# Nanobody substitutions against the aspartate carbamoyltransferase regulatory chain

The target is the regulatory chain of aspartate carbamoyltransferase from Methanothermobacter thermautotrophicus. The site spans a helical segment near its N-terminus, the following loop, and neighboring strands and turns.

Target sequence: MDMKKPFELRVKPIKNGTVIDHITANRSLNVLNILGLPDGRSKVTVAMNMDSSQLGSKDIVKIENRELKPSEVDQIALIAPRATINIVRDYKIVEKAKVRLMDEVRGILRCPNPNCITNSDEGVENRFYVISEEPVLLRCYYCERLIEADEIESQF

Starting binder, a 116-residue nanobody: QLQLVESGGGLVQAGGSLRLSCTASGSGYPLGWFRQGPGKEREFVAVIDPSGRETYYVDSVKGRFTISRDNAKNTLYLQMNSLKSEDTAVYYCAAYNEGTGLYEYWGKGTRVTVSS

Co-folded model of the target and the binder:
């Protein structure tokens, strides 16, 4: 009888890399876009709509041989504010950290108001106050436009 | 928090055998063995599913090592036969968390030295 091979795939160890856990359900593709994935060479595993005691449901992204930049983590926090970043080295979790949104965000998303000064030739960096984390709600520092989760997600 | 405690390491001559044990404080996890030889990176050795029916081994130990578990005792075993000097390592028990897809729980390890 030909044995199935799925057990080794189900428990395949990651020697080095990053596992992003507790991603808001159905937002893993936005997280991949933030990270520039798929790039045709990185090993990436995505699990969507997993049961989660913390969130009810969640997505998980596993990336072999990559650690995240601070700017990437900040962008993930906008999409998945409860996400947990697990850094894996030598098969062990060497760092586990929740993402967090600061009171303000700068330079990582565009204001959707086309008339905002941050979208002009003036070179003014975008800046938003964080009004709510769940659901994510931002307010532009300059034009006071409210930015909701779907508008944030569409940029990533 | 799952606790894992290895035992059974020691000094053995090449060609000999040794059995490692790992006692777990809970149940329901895929359990595995990893090892780290002197001056080497840690490597995967073998894993067994919660039921004890499915196993997977790294190629270098196939036919020589047998992983098993006794779920009544929450104990994982590694029977190591035909030992070689390259099997010299600290052996670690680890548990896979299916919710995260990671080996999250680890023992402190037990040392195996294979002399020629």
């Amino acid at each position: 009888m030909d044995m199935k091979k799925p057990f080794e795939l189900r428990v395949k160890p990651i020697k080095n890399g990053t596992v992003i856990d507790h991603i808001t359900a159905n937002r893993s593709l936005n997280v991949l876009n933030i990270l520039g994935l798929p790039d045709g060479r990185s090993k990436v595993t995505v699990a969507m709509n997993m049961d989660s005691s913390q969130l009810g449901s969640k997505d998980i992204v596993k990336i072999e041989n990559r650690e995240l930049k601070p700017s990437e983590v900040d962008q993930i926090a906008l999409i998945a504010p409860r996400a947990t970043i697990n850094i894996v080295r030598d098969y062990k979790i060497v760092e586990k950290a929740k993402v967090r949104l600061m009171d303000e965000v700068r330079g990582i998303l565009r204001c959707p108001n086309p008339n905002c000064i941050t979208n002009s030739d003036e070179g003014v960096e975008n800046r938003f106050y964080v009004i709510s984390e769940e659901p994510v709600l931002l307010r532009c520092y300059y034009c006071e436009r409210l930015i909701e989760a779907d508008e944030i997600e569409s940029q990533f | 928090q799952l606790q894992l405690v290895e035992s059974g390491g020691g000094l053995v001559q090449a060609g000999g055998s040794l059995r490692l044990s790992c006692t777990a404080s809970g149940s329901g996890y895929p359990l595995g063995w990893f090892r780290q030889g002197p001056g080497k990176e840690r490597e995967f050795v073998a894993v067994i599913d919660p039921s004890g029916r499915e196993t997977y081994y790294v190629d270098s130990v196939k036919g020589r090592f047998t992983i098993s578990r006794d779920n009544a005792k929450n104990t994982l075993y590694l029977q190591m036969n035909s030992l070689k000097s390259e099997d010299t390592a600290v052996y670690y028990c680890a548990a896979y968390n299916e919710g995260t897809g990671l080996y999250e729980y680890w023992g402190k390890g037990t040392r195996v030295t294979v002399s020629s």

Numbering is sequential along each chain and follows no antibody scheme. All structures and binding effects are computed and would need experimental confirmation.

## D49E and T100I

Given D49E and T100I, the model expects better binding than for the starting design. Binder E49 keeps the contact with target F7 and adds a salt bridge to R10. Binder I100 rests against target D21, which threonine only grazed. Either substitution could be responsible, and both enter the current lead.

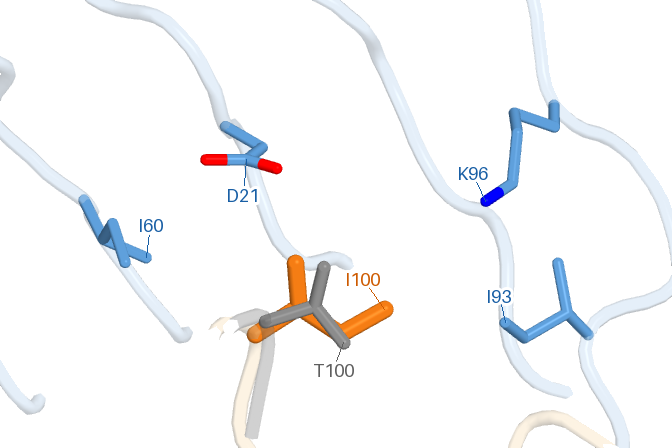
T100I near target D21, I60, I93 and K96, with the old side chain gray, the new one orange and target residues blue. Only one of the repeated predictions is pictured each time, with dashes for its possible hydrogen bonds; the description keeps to bonds found in a majority of the models.

## S51D and E98D

After S51D and E98D, the binder is predicted to lose affinity relative to the current lead. Binder D98 gains a salt bridge to target R10, while position 51 still lacks a stable partner. Lost packing on target V11, P13 and Y91 may outweigh the new bridge, and the candidate is dropped.

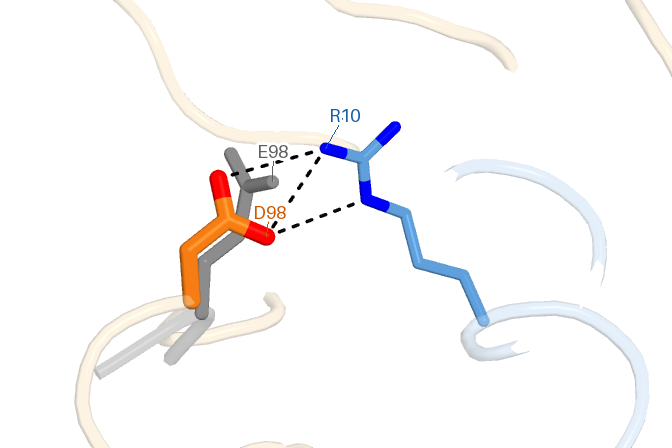
E98D beside target R10.

## E49D, E54F, Y96G and Y103W

The predicted status of this candidate is diminished affinity, so the lead stands. Glycine at binder position 96 gives up tyrosine's packing on target R10 and V11 and its hydrogen bond to the R10 backbone. Binder W103 loses the bond to target V11, and binder D49 the bridge to R10. Binder F54 reaches target M3, apparently too little compensation.

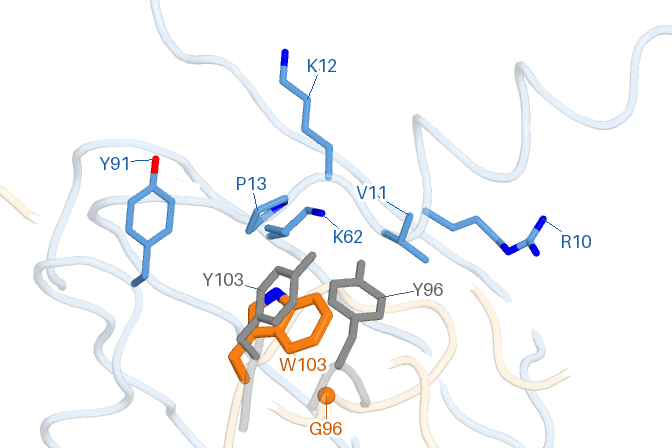
Y103W and Y96G near target R10, V11 and P13.

## E54F, Y96L, E98D and G101Q

This set, compared with the current lead, is predicted to reduce affinity and is not kept. Binder F54 adds target M3 and K4, while binder D98 and Q101 both engage target R10. Binder L96 still touches target V11, but its side chain cannot hydrogen-bond to the R10 backbone, one possible source of the loss.

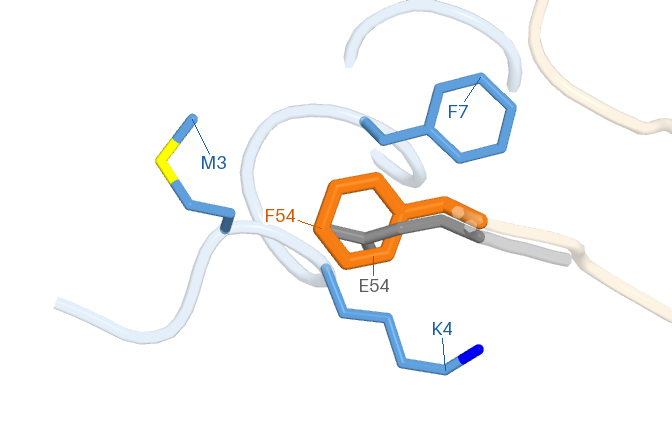
E54F beside target M3, K4 and F7.

## E49D, E54F, Y96L and Y103W

Given these substitutions, the model expects weaker binding, and the lead is unchanged. Binder L96 has no persistent contact here, and both tyrosine hydrogen bonds to the target backbone disappear. Binder D49 and F54 stay on target F7, but the bridge from position 49 to R10 goes. Together, these losses suggest a looser hold on the helical segment.

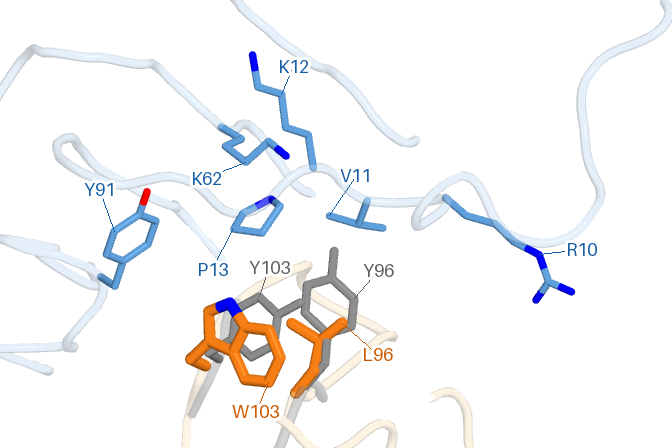
Y103W and Y96L near target R10, V11 and P13.

## S51D, E98D, G101W and Y103W

After these substitutions, the binder shows a slight predicted gain in affinity. Binder G101 offered only a backbone hydrogen bond to target K62, whereas W101 covers target V11, T45, A47, I60 and K62. Its broad indole ring plausibly suits this largely nonpolar patch. Binder W103 stays on target P13, and neither new aspartate makes lasting contact. The aspartates were unfavorable as a pair, which points to the tryptophans, but all four substitutions carry forward.

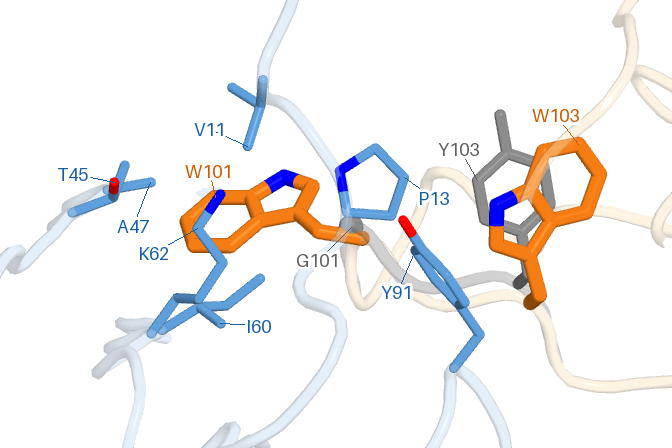
G101W and Y103W with target P13, T45, A47, I60 and K62.

## Y56I, Y96W, I100W and W101S

Predicted affinity for this candidate is greatly diminished, and it is discarded. Binder S101 hydrogen-bonds to target K62 but gives up tryptophan's broad packing, and binder W96 loses tyrosine's bond to the target backbone. In a shifted pose, binder I56 touches target F7 and R10, and binder W100 reaches target T45 and A47. A tryptophan next door does not appear to replace W101 in this combination.

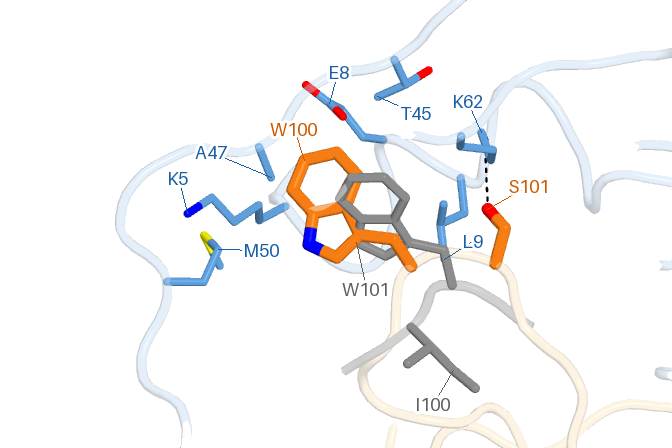
I100W and W101S near target L9, T45, A47 and K62.

## V47L

V47L, compared with the current lead, is predicted to preserve affinity. The longer binder side chain keeps target F7 and adds P6, with no evident benefit. Valine stays.

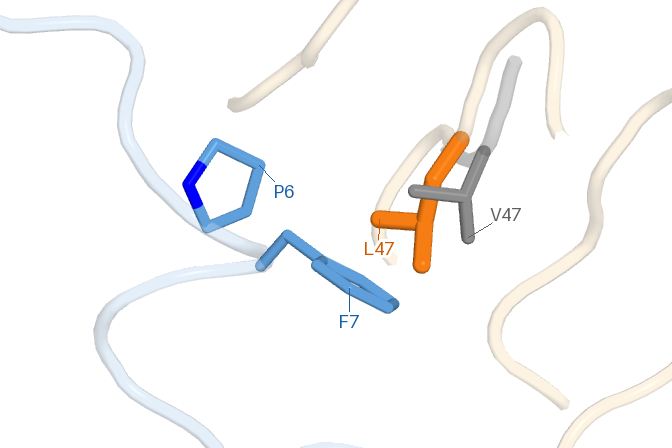
V47L beside target P6 and F7.

## E49Q, Y96M, W101V and E104Y

Given this set, the model expects much weaker binding, so none of it is adopted. The binder shifts, and its V101 lies against target K12 and P13 instead of the strand patch. Binder M96 lacks tyrosine's hydrogen bond, and Y104 trades a salt bridge with target K96 for a hydrogen bond and packing. Contact between binder Q49 and target F7 seems not to offset these changes.

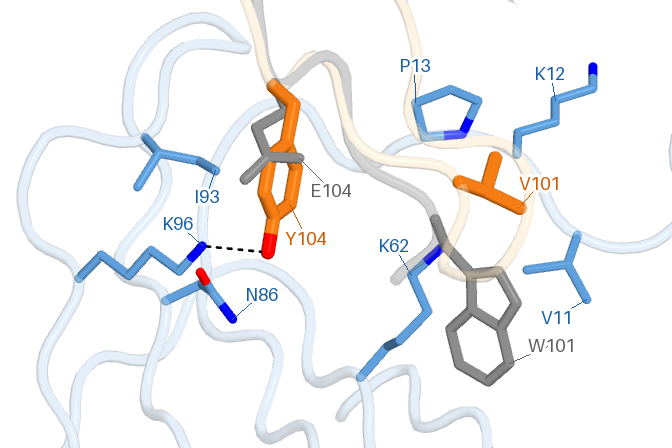
W101V and E104Y near target K12, P13, K62 and K96.

## Y56H

After Y56H, the binder is expected to gain slightly in affinity. Binder H56 gives up target F7 but keeps E8 and now hydrogen-bonds to it, so the smaller polar ring may better suit this acidic neighbor. Elsewhere, binder R42 gains a salt bridge to target D90. Y56H joins the current lead.

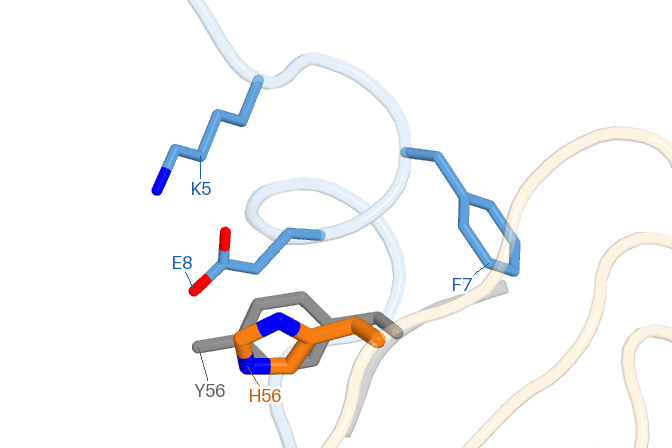
Y56H beside target K5, F7 and E8.

## W101G

The predicted status of W101G is sharply diminished affinity, and tryptophan is retained. Packing on target T45, V46, A47, I60 and K62 gives way to a backbone hydrogen bond with K62, and the pose moves. This single substitution isolates binder W101 as a major contributor in the current lead.

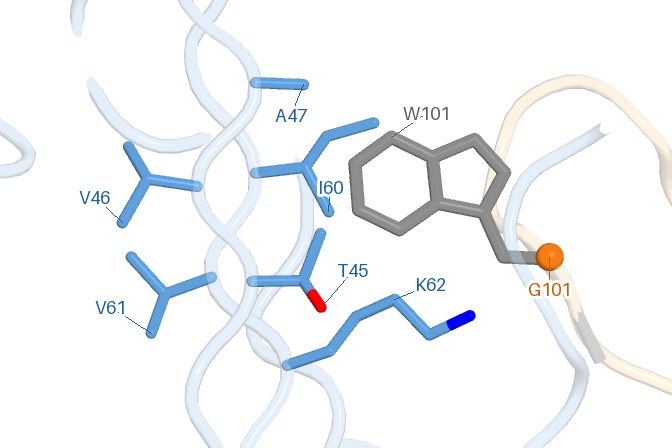
W101G against target T45, V46, A47, I60 and K62.

## E54I and W103L

This pair, compared with the current lead, is predicted to leave affinity about the same and is not adopted. Binder I54 moves from target F7 to K4 and P6. Binder L103 loses the hydrogen bond to target V11 but keeps P13 and adds Y91, suggesting that nonpolar packing can suffice here.

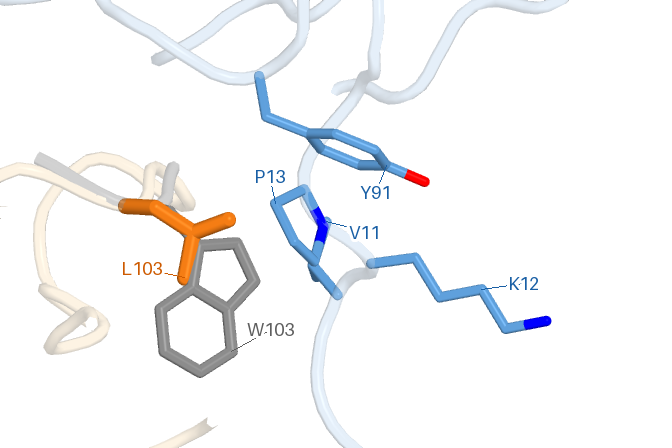
W103L near target V11, P13 and Y91.

## E49D

Given E49D, the model expects essentially unaltered binding, and glutamate stays. Both acidic side chains lie against target F7, so their length seems unimportant here. This hints that T100I supplied the first candidate's gain, although the surrounding sequence has since changed.

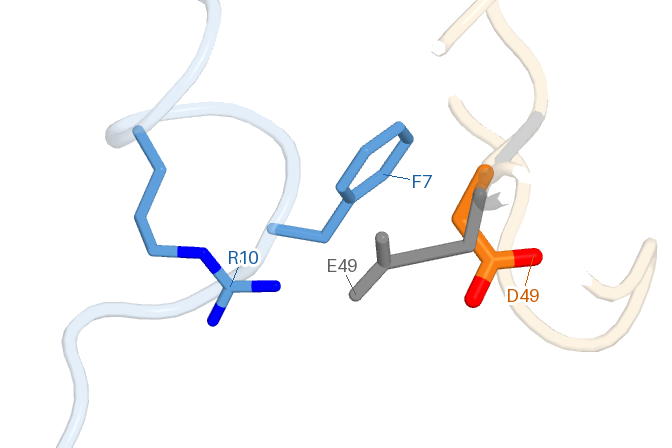
E49D beside target F7 and R10.

## E49L and E54Y

After E49L and E54Y, the binder shows a predicted loss in affinity, and the lead stands. Both residues keep target F7, with leucine adding E8 and tyrosine adding P6. However, binder P30 leaves target F7 and V11, and binder F34 leaves P13. The neutral E54I and W103L candidate lost these too, so the contacts do not clearly explain the result.

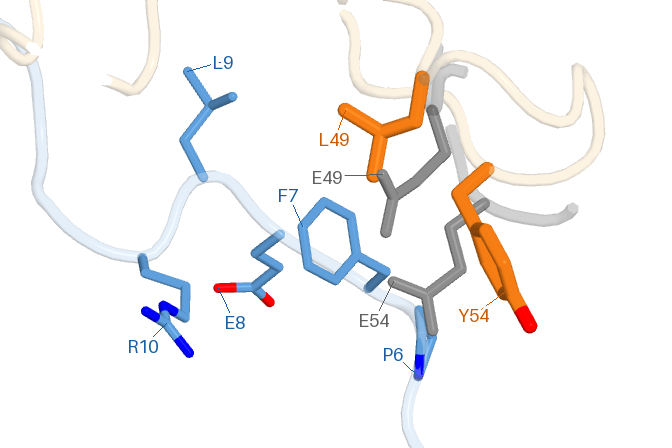
E49L and E54Y near target P6, F7 and E8.

## Y96E and W101H

Predicted affinity for this pair falls far below that of the current lead, which is kept. Binder E96 forms a salt bridge with target R10 but loses the backbone hydrogen bond and V11 packing. Binder H101 contacts only target K62, its ring probably too small and polar to cover the patch.

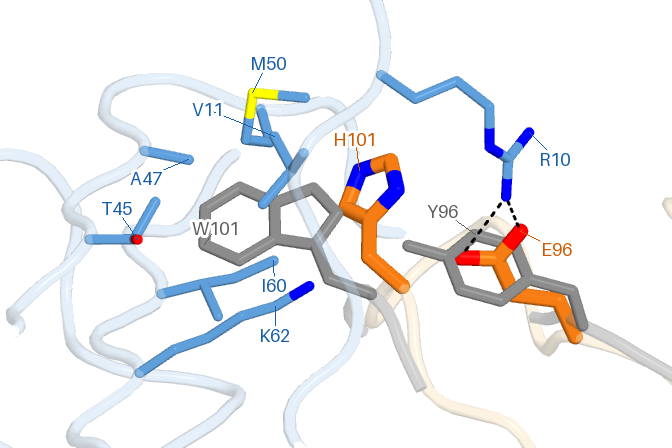
W101H and Y96E with target R10, V11, I60 and K62.

## Y96V and W101I

These substitutions, compared with the current lead, are predicted to reduce affinity greatly and are rejected. The binder adopts a different pose, with its V96 disengaged and I101 reaching only target I60 and K62. Hydrophobic character alone seems unable to replace the two aromatic rings.

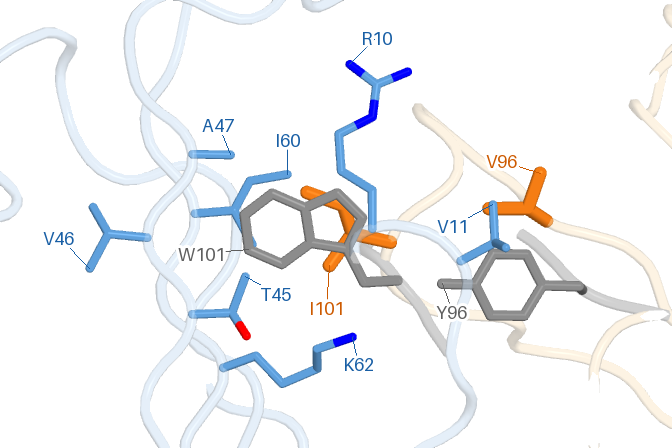
W101I and Y96V with target R10, V11, I60 and K62.

## W101G and W103Y

Given these reversions, the model expects far weaker binding, and the lead is unchanged. Binder Y103 keeps target P13 and hydrogen-bonds to the R10 backbone, but binder G101 again leaves the strand patch uncovered. As W101G alone behaves similarly, it probably accounts for the loss.

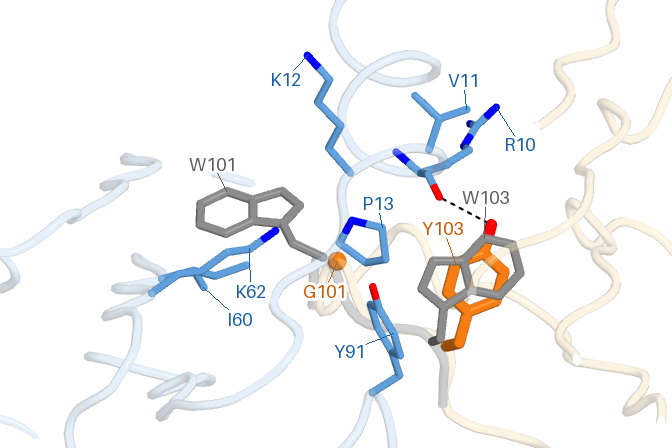
W103Y and W101G near target R10, P13, I60 and K62.

## The best design and what the predictions favor

The best design carries D49E, S51D, Y56H, E98D, T100I, G101W and Y103W, and is predicted to bind far better than the starting nanobody.

Final sequence: QLQLVESGGGLVQAGGSLRLSCTASGSGYPLGWFRQGPGKEREFVAVIEPDGRETHYVDSVKGRFTISRDNAKNTLYLQMNSLKSEDTAVYYCAAYNDGIWLWEYWGKGTRVTVSS

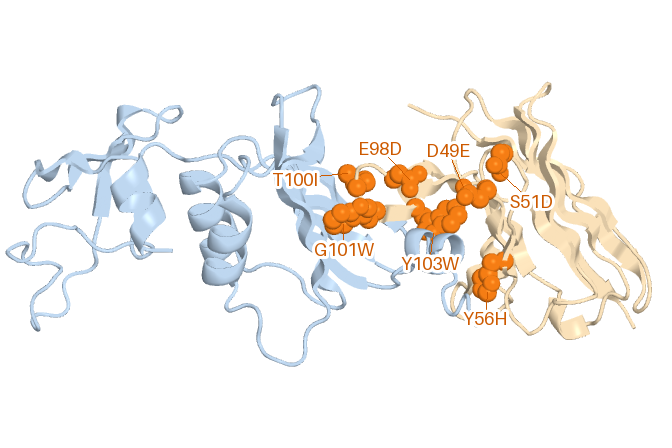
The final complex, with the target pale blue, the binder pale orange and side chains that differ from the start as orange spheres.

Above all, the predictions favor tryptophan at binder position 101, covering target T45, V46, A47, I60 and K62. They also favor binder Y96, which packs against the helical segment and hydrogen-bonds to its backbone. Every candidate replacing Y96 fares worse, although none changes it alone. Histidine at binder position 56 is slightly preferred beside target E8, and isoleucine at 100 may help. Position 103 appears to suit a bulky side chain on target P13, and accepts leucine alongside E54I.

Around this core, the modelled interface rests on binder L102 against target I14, V19, V88 and I93, and binder F34 and W106 against target Y91. Binder E41, R42, D98 and E104 form salt bridges with target K15, D90, R10 and K96, respectively, though their individual value is untested. Binder positions 47 and 49 tolerate conservative substitutions. The predictions disfavor shrinking W101, replacing Y96, or exchanging both acids at 49 and 54 for bulky uncharged residues, even when new contacts appear in return.